# Side-chain swaps in a nanobody against PqqD

The target is the bacterial pyrroloquinoline quinone biosynthesis peptide chaperone PqqD: MEISPVPNDGAAADPAATPRPTPPAVPPSGHPALSRHVRMRFDRTRERYVLLGPESVIVLNPTGADILGLCDGQRTVSDVAAELQGRYDRVVDDEVATFLARLVANRCVEIDDGP

The starting binder is a nanobody, numbered sequentially along its chain: QVQLQESGGGLVQAGGSLRLSCAASERTFSTLAMGWFRQAPGREREFLAQISPNGQIIYYAESVKDRTTISRDNAKNTVYLEMNNLNADDTGIYFCAAFKRAYERKASTVDYWGQGTQVTVSS

This is the structural model for those sequences.
Amino acid sequence: MEISPVPNDGAAADPAATPRPTPPAVPPSGHPALSRHVRMRFDRTRERYVLLGPESVIVLNPTGADILGLCDGQRTVSDVAAELQGRYDRVVDDEVATFLARLVANRCVEIDDGP
Amino acid sequence: QVQLQESGGGLVQAGGSLRLSCAASERTFSTLAMGWFRQAPGREREFLAQISPNGQIIYYAESVKDRTTISRDNAKNTVYLEMNNLNADDTGIYFCAAFKRAYERKASTVDYWGQGTQVTVSS
Repeated sequence: MEISPVPNDGAAADPAATPRPTPPAVPPSGHPALSRHVRMRFDRTRERYVLLGPESVIVLNPTGADILGLCDGQRTVSDVAAELQGRYDRVVDDEVATFLARLVANRCVEIDDGP
Repeated sequence: QVQLQESGGGLVQAGGSLRLSCAASERTFSTLAMGWFRQAPGREREFLAQISPNGQIIYYAESVKDRTTISRDNAKNTVYLEMNNLNADDTGIYFCAAFKRAYERKASTVDYWGQGTQVTVSS
């Protein structure tokens, strides 16, 4: 199963091929981090970054790997989007939020409001 | 101040492997992302690998991702680098690096540097 924040031209971005219900919104002030049983690793066979959960493997495109690389539990969702906006030279707030919401629904990401 | 000390460098034959260690003197090591860079003579420091504080997220430079492994042991305040199938282009000084925030994997975003260890690949 592959979850992508932004459809790529010619990529295996299943969300673009099959419409999915919008997950519940994530708070912009929340602090996303990988759930403690989830790891992000480079899979040499797939030549892609993947999320490895206890019962699942999620294949990431480069944008998804970039988003999750910023999810250090100290950055807010807004911080993640702002840093990627500078990198991609476009607004990505909705794409980041939608991607993270899907990963929360799949129990791969937890969002902490912090102190 | 975080003090970082690399070990494991030296002379390696082409086709061989390197295994580097970096010991940290910082009690908050587990809150730092750790990484490895290298510097060939006359060149800028090149990013190789980064591992998040709790080890959940690992990144590699595109040029070495197929033959490089980074790992950490937070109980020992140590980060490791293994790189296989070495060639002459891998010769250089290898630096341990610590990041308060893991994002841009560039030398300019490193918060603390080790002293470096020389790796020389003979043909």

Every structure and binding outcome here is a prediction, with no experimental measurement behind it.

## Arg101 to Tyr, Arg105 to Asn

Q: These binder swaps would impair recognition of the target. True?

A: True, predicted recognition is badly impaired. Both CDR3 arginines sit near like charges, the target's Arg75 and Arg87 respectively. Removing them might relieve repulsion, yet the variant cannot be placed reliably, and the old contacts do not explain why. The starting design remains the running best.

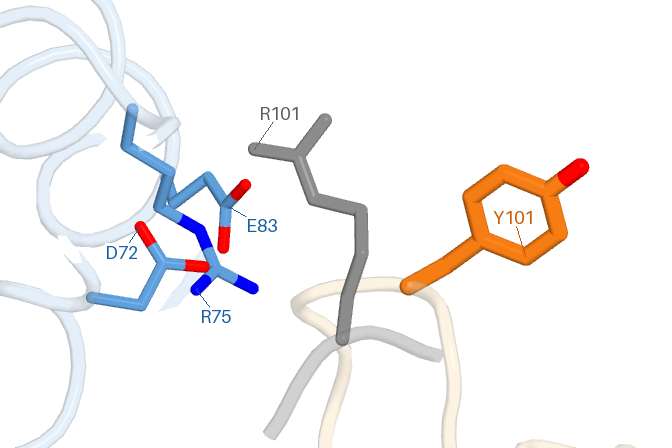
Arg101 to Tyr, overlaid on the earlier pose near target Asp72, Arg75 and Glu83, with the old side chain gray, the new orange and target residues blue. In every panel, a dashed line is a polar contact in that particular model; only those that persist from model to model count as bonds in the text.

## Gln56 to Glu, Tyr103 to Phe

Q: Does this pair weaken binding?

A: Yes, predicted binding falls sharply. In CDR2, Gln56 rests against target Leu34 and hydrogen-bonds to the backbone of Ser35 and Val38; in CDR3, Tyr103 contacts target Leu70. No dependable pose emerges. Glutamate lacks glutamine's hydrogen-bond donor, which may matter, but neither swap is isolated.

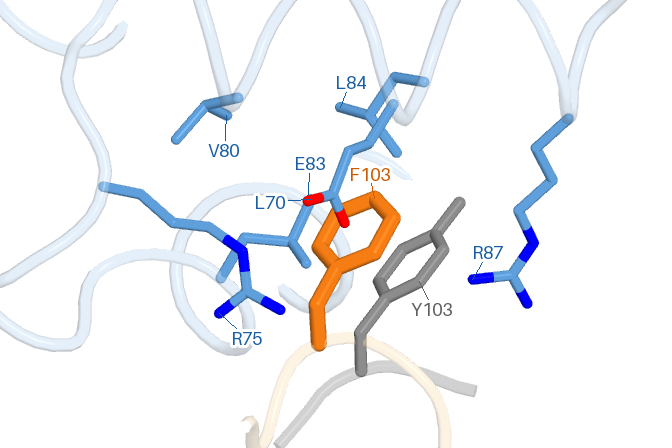
Tyr103 to Phe, overlaid on the earlier pose near target Leu70, Glu83 and Arg87.

## Gly55 to Glu

Q: What consequence does this swap have for binding?

A: Modelled binding becomes weaker. The backbone of Gly55, in CDR2, hydrogen-bonds to target Arg41, whereas the variant's placement is uncertain. The loop may need glycine's small size or flexibility.

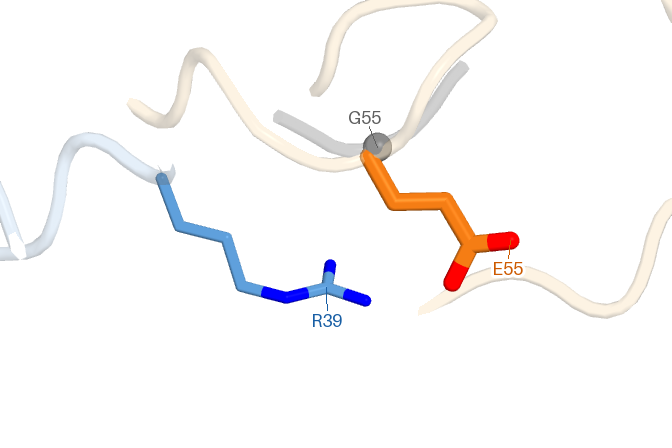
Gly55 to Glu, overlaid on the earlier pose beside target Arg39.

## Ile58 to Glu, Arg101 to Lys

Q: Does this variant lose affinity?

A: No, it gains considerable predicted affinity. Glu58, in CDR2, retains isoleucine's backbone pairing with target Met40 and its contact with Arg41, while adding a salt bridge to that arginine. Lys101 makes no lasting contact, so the like-charge approach to target Arg75 disappears. Either could help, and both carry forward in the new running best.

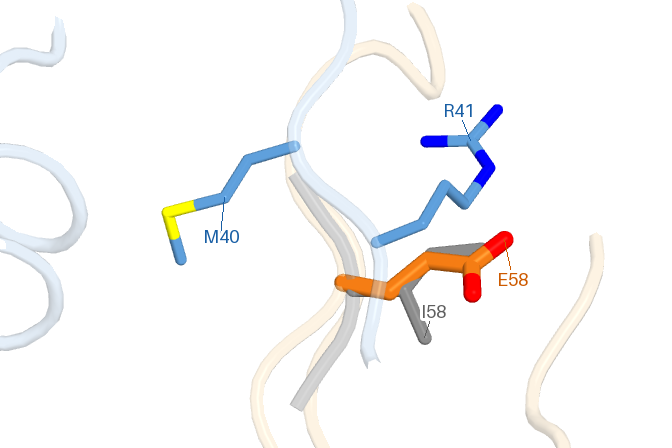
Ile58 to Glu, with target Met40 and Arg41.

## Gln56 to Ala, Tyr103 to Phe

Q: What's the binding verdict on this pair?

A: Unfavorable: weaker computed binding. Ala56 keeps the main-chain bonds to target Met40 and Arg41, but loses Leu34 and the hydrogen bonds to Ser35, Arg36 and Val38. Phe103 settles against target Gly69, Leu70 and Asp72, where tyrosine only grazed the first two. The lost glutamine bonds plausibly outweigh that gain.

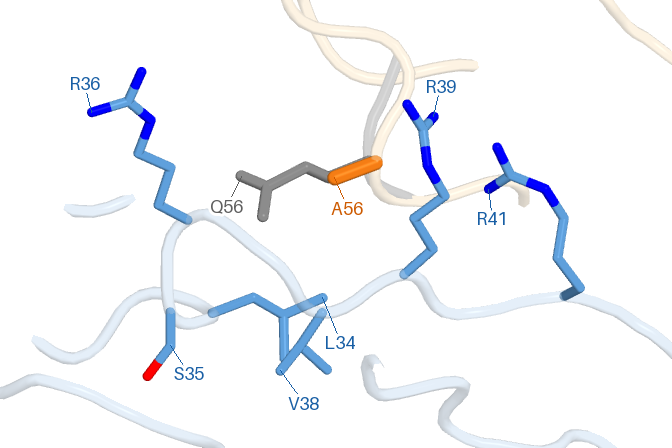
Gln56 to Ala, with target Leu34, Ser35, Arg36 and Val38.

## Lys101 to Asn, Ala102 to Trp

Q: Is this variant affinity-enhancing, affinity-reducing or neutral?

A: Affinity-reducing, by prediction. Neither residue at 101 holds a stable contact. Ala102 merely brushes target Asp72 and Arg75, whereas tryptophan lies against Asp72 and bonds to Arg75 through its backbone. These added contacts leave the decline unexplained.

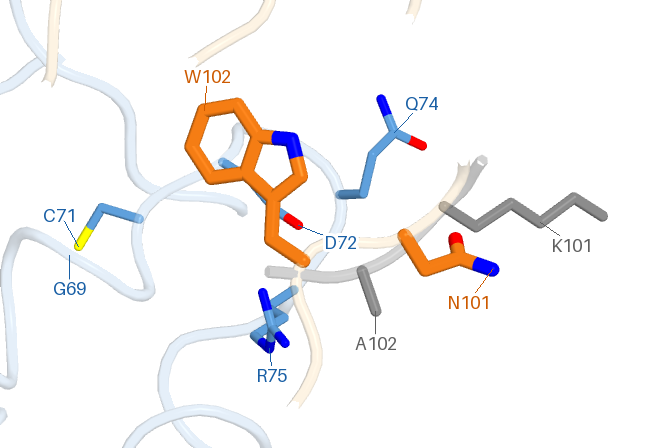
Ala102 to Trp and Lys101 to Asn, near target Asp72, Gln74 and Arg75.

## Lys101 to Arg

Q: Restoring this arginine would impair recognition. True?

A: Not true; predicted recognition stays about steady. Arginine again approaches target Arg75, at little apparent cost. Since this variant differs from the start only by Glu58, that swap evidently accounts for the earlier gain. The running best keeps Lys101.

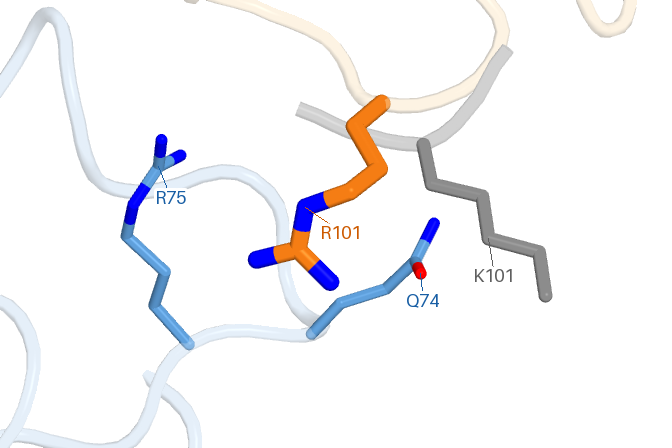
Lys101 to Arg, with target Gln74 and Arg75.

## Tyr59 to Asp

Q: Does this CDR2 swap weaken binding?

A: No, it greatly strengthens predicted binding. Tyr59 leans on target Tyr49, which aspartate hardly reaches. The new contacts arise in CDR3: Arg105 forms a salt bridge with target Asp66, Tyr103's backbone bonds to target Arg87, and Lys101 nears target Arg75. Replacing the bulky ring with a short acid may let the binder seat differently. Asp59 joins the running best.

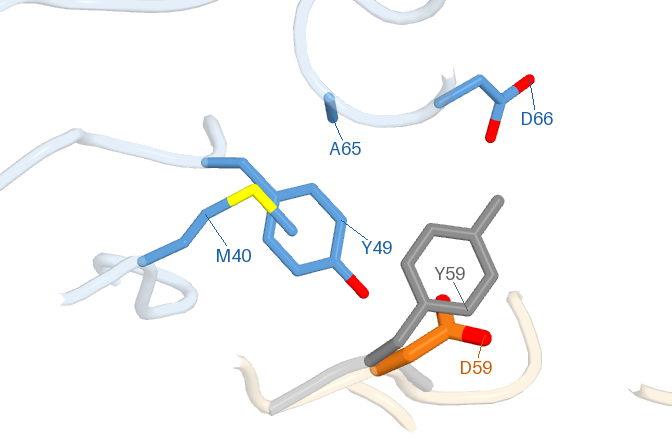
Tyr59 to Asp, with target Met40, Tyr49, Ala65 and Asp66.

## Ala102 to Gly, Tyr103 to Phe

Q: What do these swaps do to binding?

A: Modelled binding becomes much weaker. In the running best, Tyr103 hydrogen-bonds to target Asp66 and nestles among Asp66, Gly69, Leu70 and Arg87. Phenylalanine retains only Gly69 and the backbone bond to Arg87. Gly102 preserves alanine's backbone bond to target Arg75, so the missing hydroxyl is the likelier cause, though glycine could also loosen the loop.

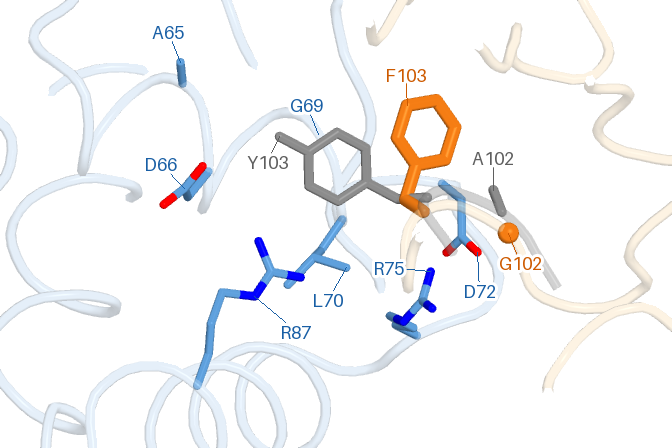
Tyr103 to Phe and Ala102 to Gly, near target Asp66, Gly69, Leu70, Arg75 and Arg87.

## Gly55 to Asn, Tyr103 to Arg

Q: Does this variant lose affinity?

A: Yes, much predicted affinity is lost. Neither new residue keeps a lasting contact, and the pose shifts. Binder Ile57 leaves target Gly69, while the binder's framework residues Asp66 and Thr68 lose their backbone bonds to target Arg44. Either swap could be responsible.

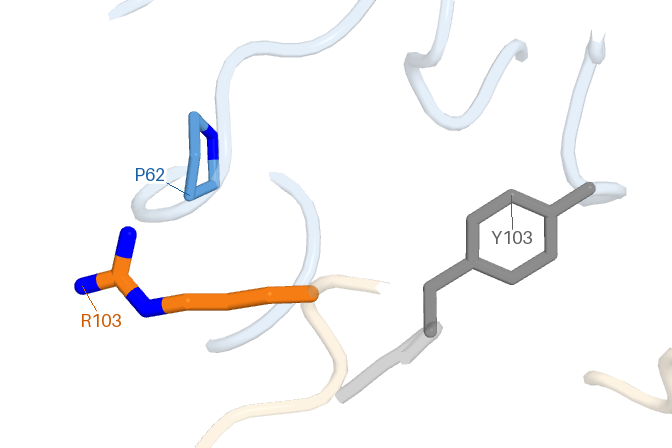
Tyr103 to Arg near target Pro62, with the old binder overlaid on the new pose.

## Ala102 to Val, Tyr103 to Phe

Q: What's the binding verdict here?

A: Strongly unfavorable: far weaker computed binding. Val102 keeps the backbone bond to target Arg75, but Phe103 touches only Gly69. Binder Ile57 also loses target Met40, and Lys101 leaves Arg75. Similar declines with glycine and valine at 102 cast suspicion on the shared phenylalanine, without isolating it.

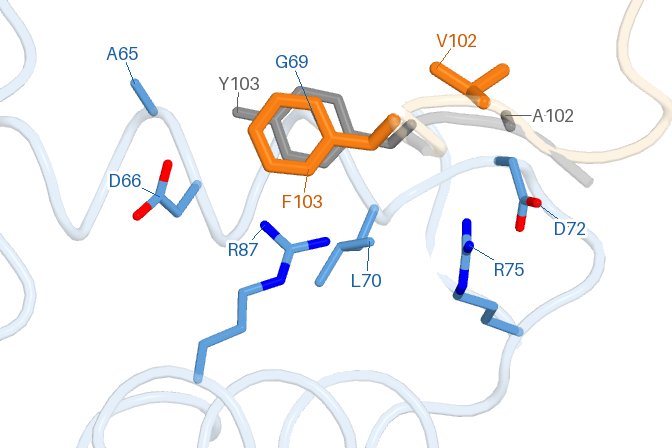
Tyr103 to Phe and Ala102 to Val, near target Asp66, Gly69, Leu70, Arg75 and Arg87.

## Tyr103 to Ser

Q: How would you classify this variant's effect on affinity?

A: Sharply affinity-reducing, by prediction. The binder adopts another pose, with Ser103 against target Tyr49 and Pro62 instead of tyrosine's site around Asp66 and Leu70. A hydroxyl without the ring's reach and surface seems insufficient.

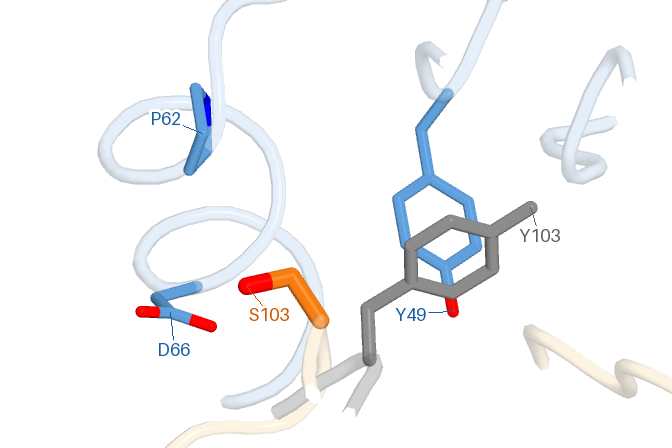
Tyr103 to Ser near target Tyr49, Pro62 and Asp66, with the old binder overlaid on the new pose.

## Gly55 to Met, Asp59 to Met

Q: These methionines would impair recognition. True?

A: True, predicted recognition is severely impaired. The binder docks differently: position 55 trades its bond to target Arg41 for a glancing contact with Asn61, and position 59 moves from target Tyr49 to target Ile58 and Asn106. Extra bulk at either position may disrupt the original fit.

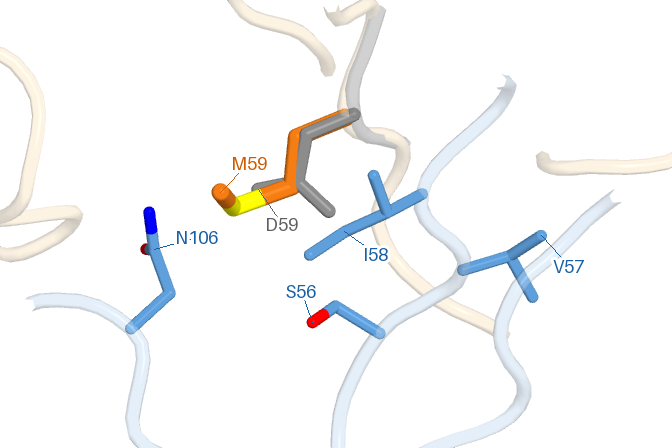
Asp59 to Met near target Ile58 and Asn106, with the old binder overlaid on the new pose.

## Tyr103 to Gln

Q: Does glutamine here weaken binding?

A: Yes, predicted binding drops steeply. Gln103 still meets target Gly69 and Leu70 but loses Asp66 and Arg87. In CDR2, Gly55 and Gln56 lose their bonds to target Arg41, and Ile57 leaves Met40. The tyrosine thus appears to steady the wider interface.

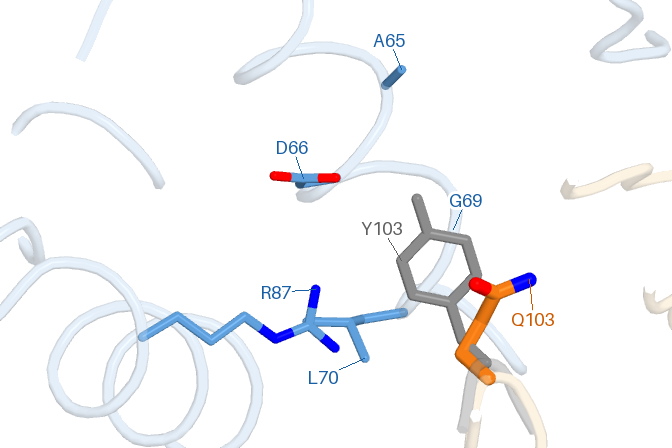
Tyr103 to Gln, with target Asp66, Gly69, Leu70 and Arg87.

## Gln56 to Met

Q: What consequence does this swap have for binding?

A: Modelled binding becomes far weaker, with no trustworthy pose. Methionine is similar in size to glutamine but lacks the amide that bonds to the backbone of target Ser35 and Val38. This single swap supports what the glutamate and alanine variants suggest: the amide probably matters.

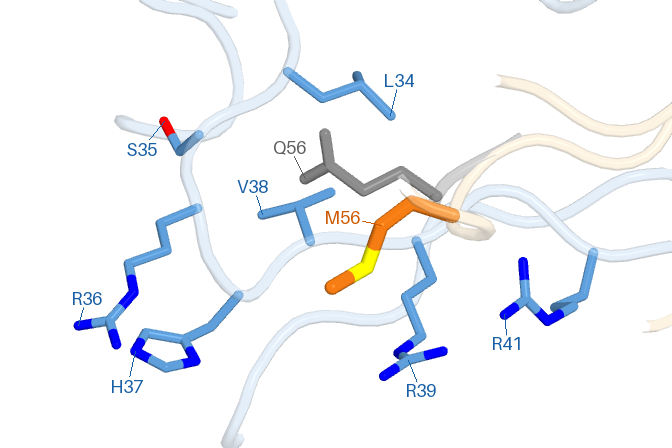
Gln56 to Met, overlaid on the earlier pose near target Leu34, Ser35 and Val38.

## Tyr103 to Asp

Q: Does this variant lose affinity?

A: Yes, predicted affinity falls heavily. Asp103 touches target Leu70 and gains a salt bridge with Arg87, but gives up Asp66 and Gly69. Binder Gly55 and Gln56 again lose their bonds to target Arg41. The charge pair apparently cannot replace tyrosine's fit.

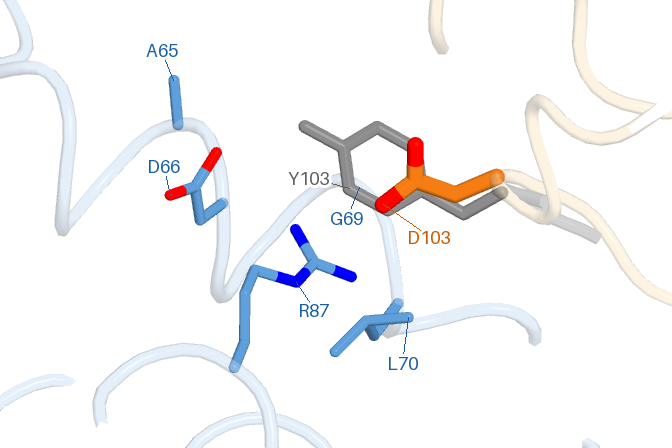
Tyr103 to Asp, with target Asp66, Gly69, Leu70 and Arg87.

## Lys101 to Tyr, Tyr103 to Glu

Q: What's the binding verdict on these two?

A: Unfavorable: much weaker computed binding, and no reliable placement. In the running best, Lys101 lies along target Arg75 and forms a salt bridge with Glu83. The swaps remove both that positive charge and the ring at 103, and their effects cannot be separated.

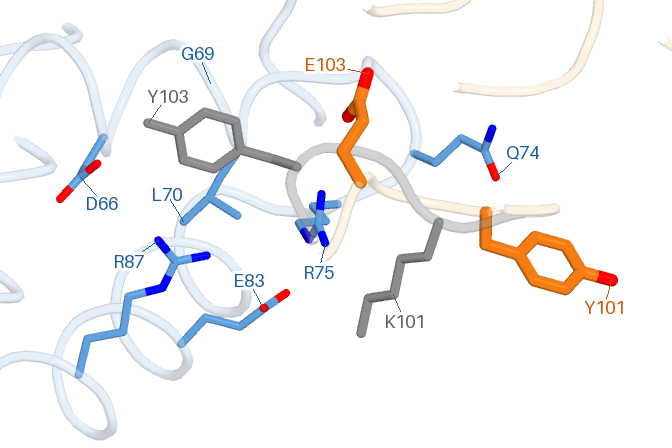
Tyr103 to Glu and Lys101 to Tyr, overlaid on the earlier pose near target Asp66, Arg75, Glu83 and Arg87.

## Ile57 to Thr

Q: Is this CDR2 variant affinity-enhancing, affinity-reducing or neutral?

A: Strongly affinity-reducing, by prediction. Ile57 fits against target Leu34, Met40 and Gly69. Threonine keeps Met40, bonds to its backbone and reaches Tyr49, but loses Leu34 and Gly69. This nonpolar patch seems to prefer the larger hydrocarbon side chain.

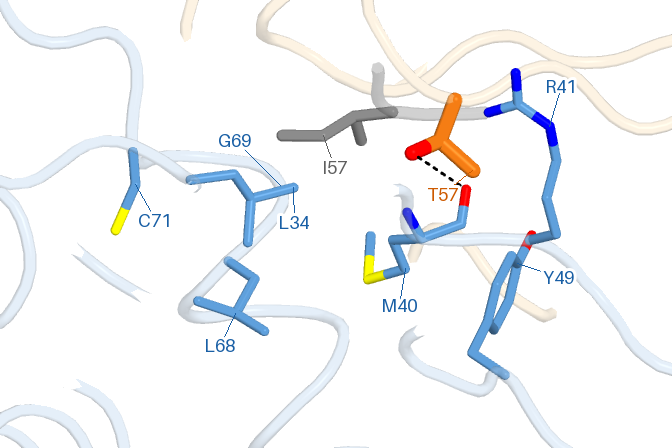
Ile57 to Thr, with target Leu34, Met40, Tyr49 and Gly69.

## What PqqD wants from a binder

The best design overall carries Ile58 to Glu, Tyr59 to Asp and Arg101 to Lys, and is predicted to bind far better than the start, with a confidently modelled interface.

Its sequence is: QVQLQESGGGLVQAGGSLRLSCAASERTFSTLAMGWFRQAPGREREFLAQISPNGQIEDYAESVKDRTTISRDNAKNTVYLEMNNLNADDTGIYFCAAFKKAYERKASTVDYWGQGTQVTVSS

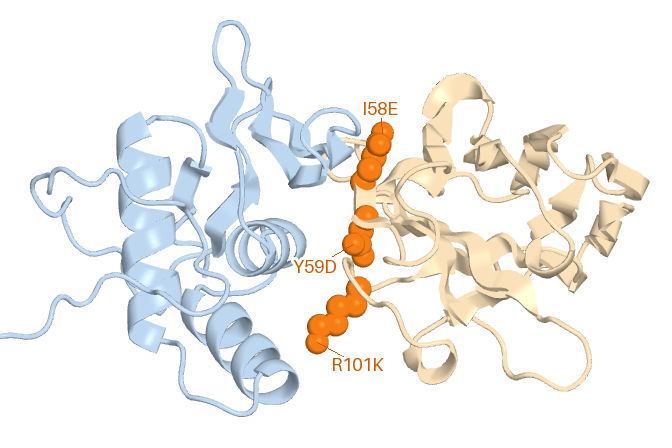
The final complex, with the target pale blue, the binder pale orange and side chains that differ from the start as orange spheres.

In CDR2, which pairs with the target's strand at Met40, the predictions favor glycine at 55, glutamine at 56 to bond with the target's backbone, and hydrophobic isoleucine at 57. They also favor glutamate at 58, opposite target Arg41, and aspartate over tyrosine at 59.

In CDR3, they favor tyrosine at 103, with its ring against target Gly69 and Leu70 and a hydrogen bond to target Asp66. Lysine at 101 and arginine at 105 pair with target Glu83 and Asp66, and alanine at 102 is worth keeping, although its replacements come only in pairs. Framework contacts with target Phe42, Arg44 and Tyr49 complete the interface.

The predictions argue against adding bulk at 55, removing the amide at 56, or giving up Ile57 or Tyr103 for a new hydrogen bond or salt bridge.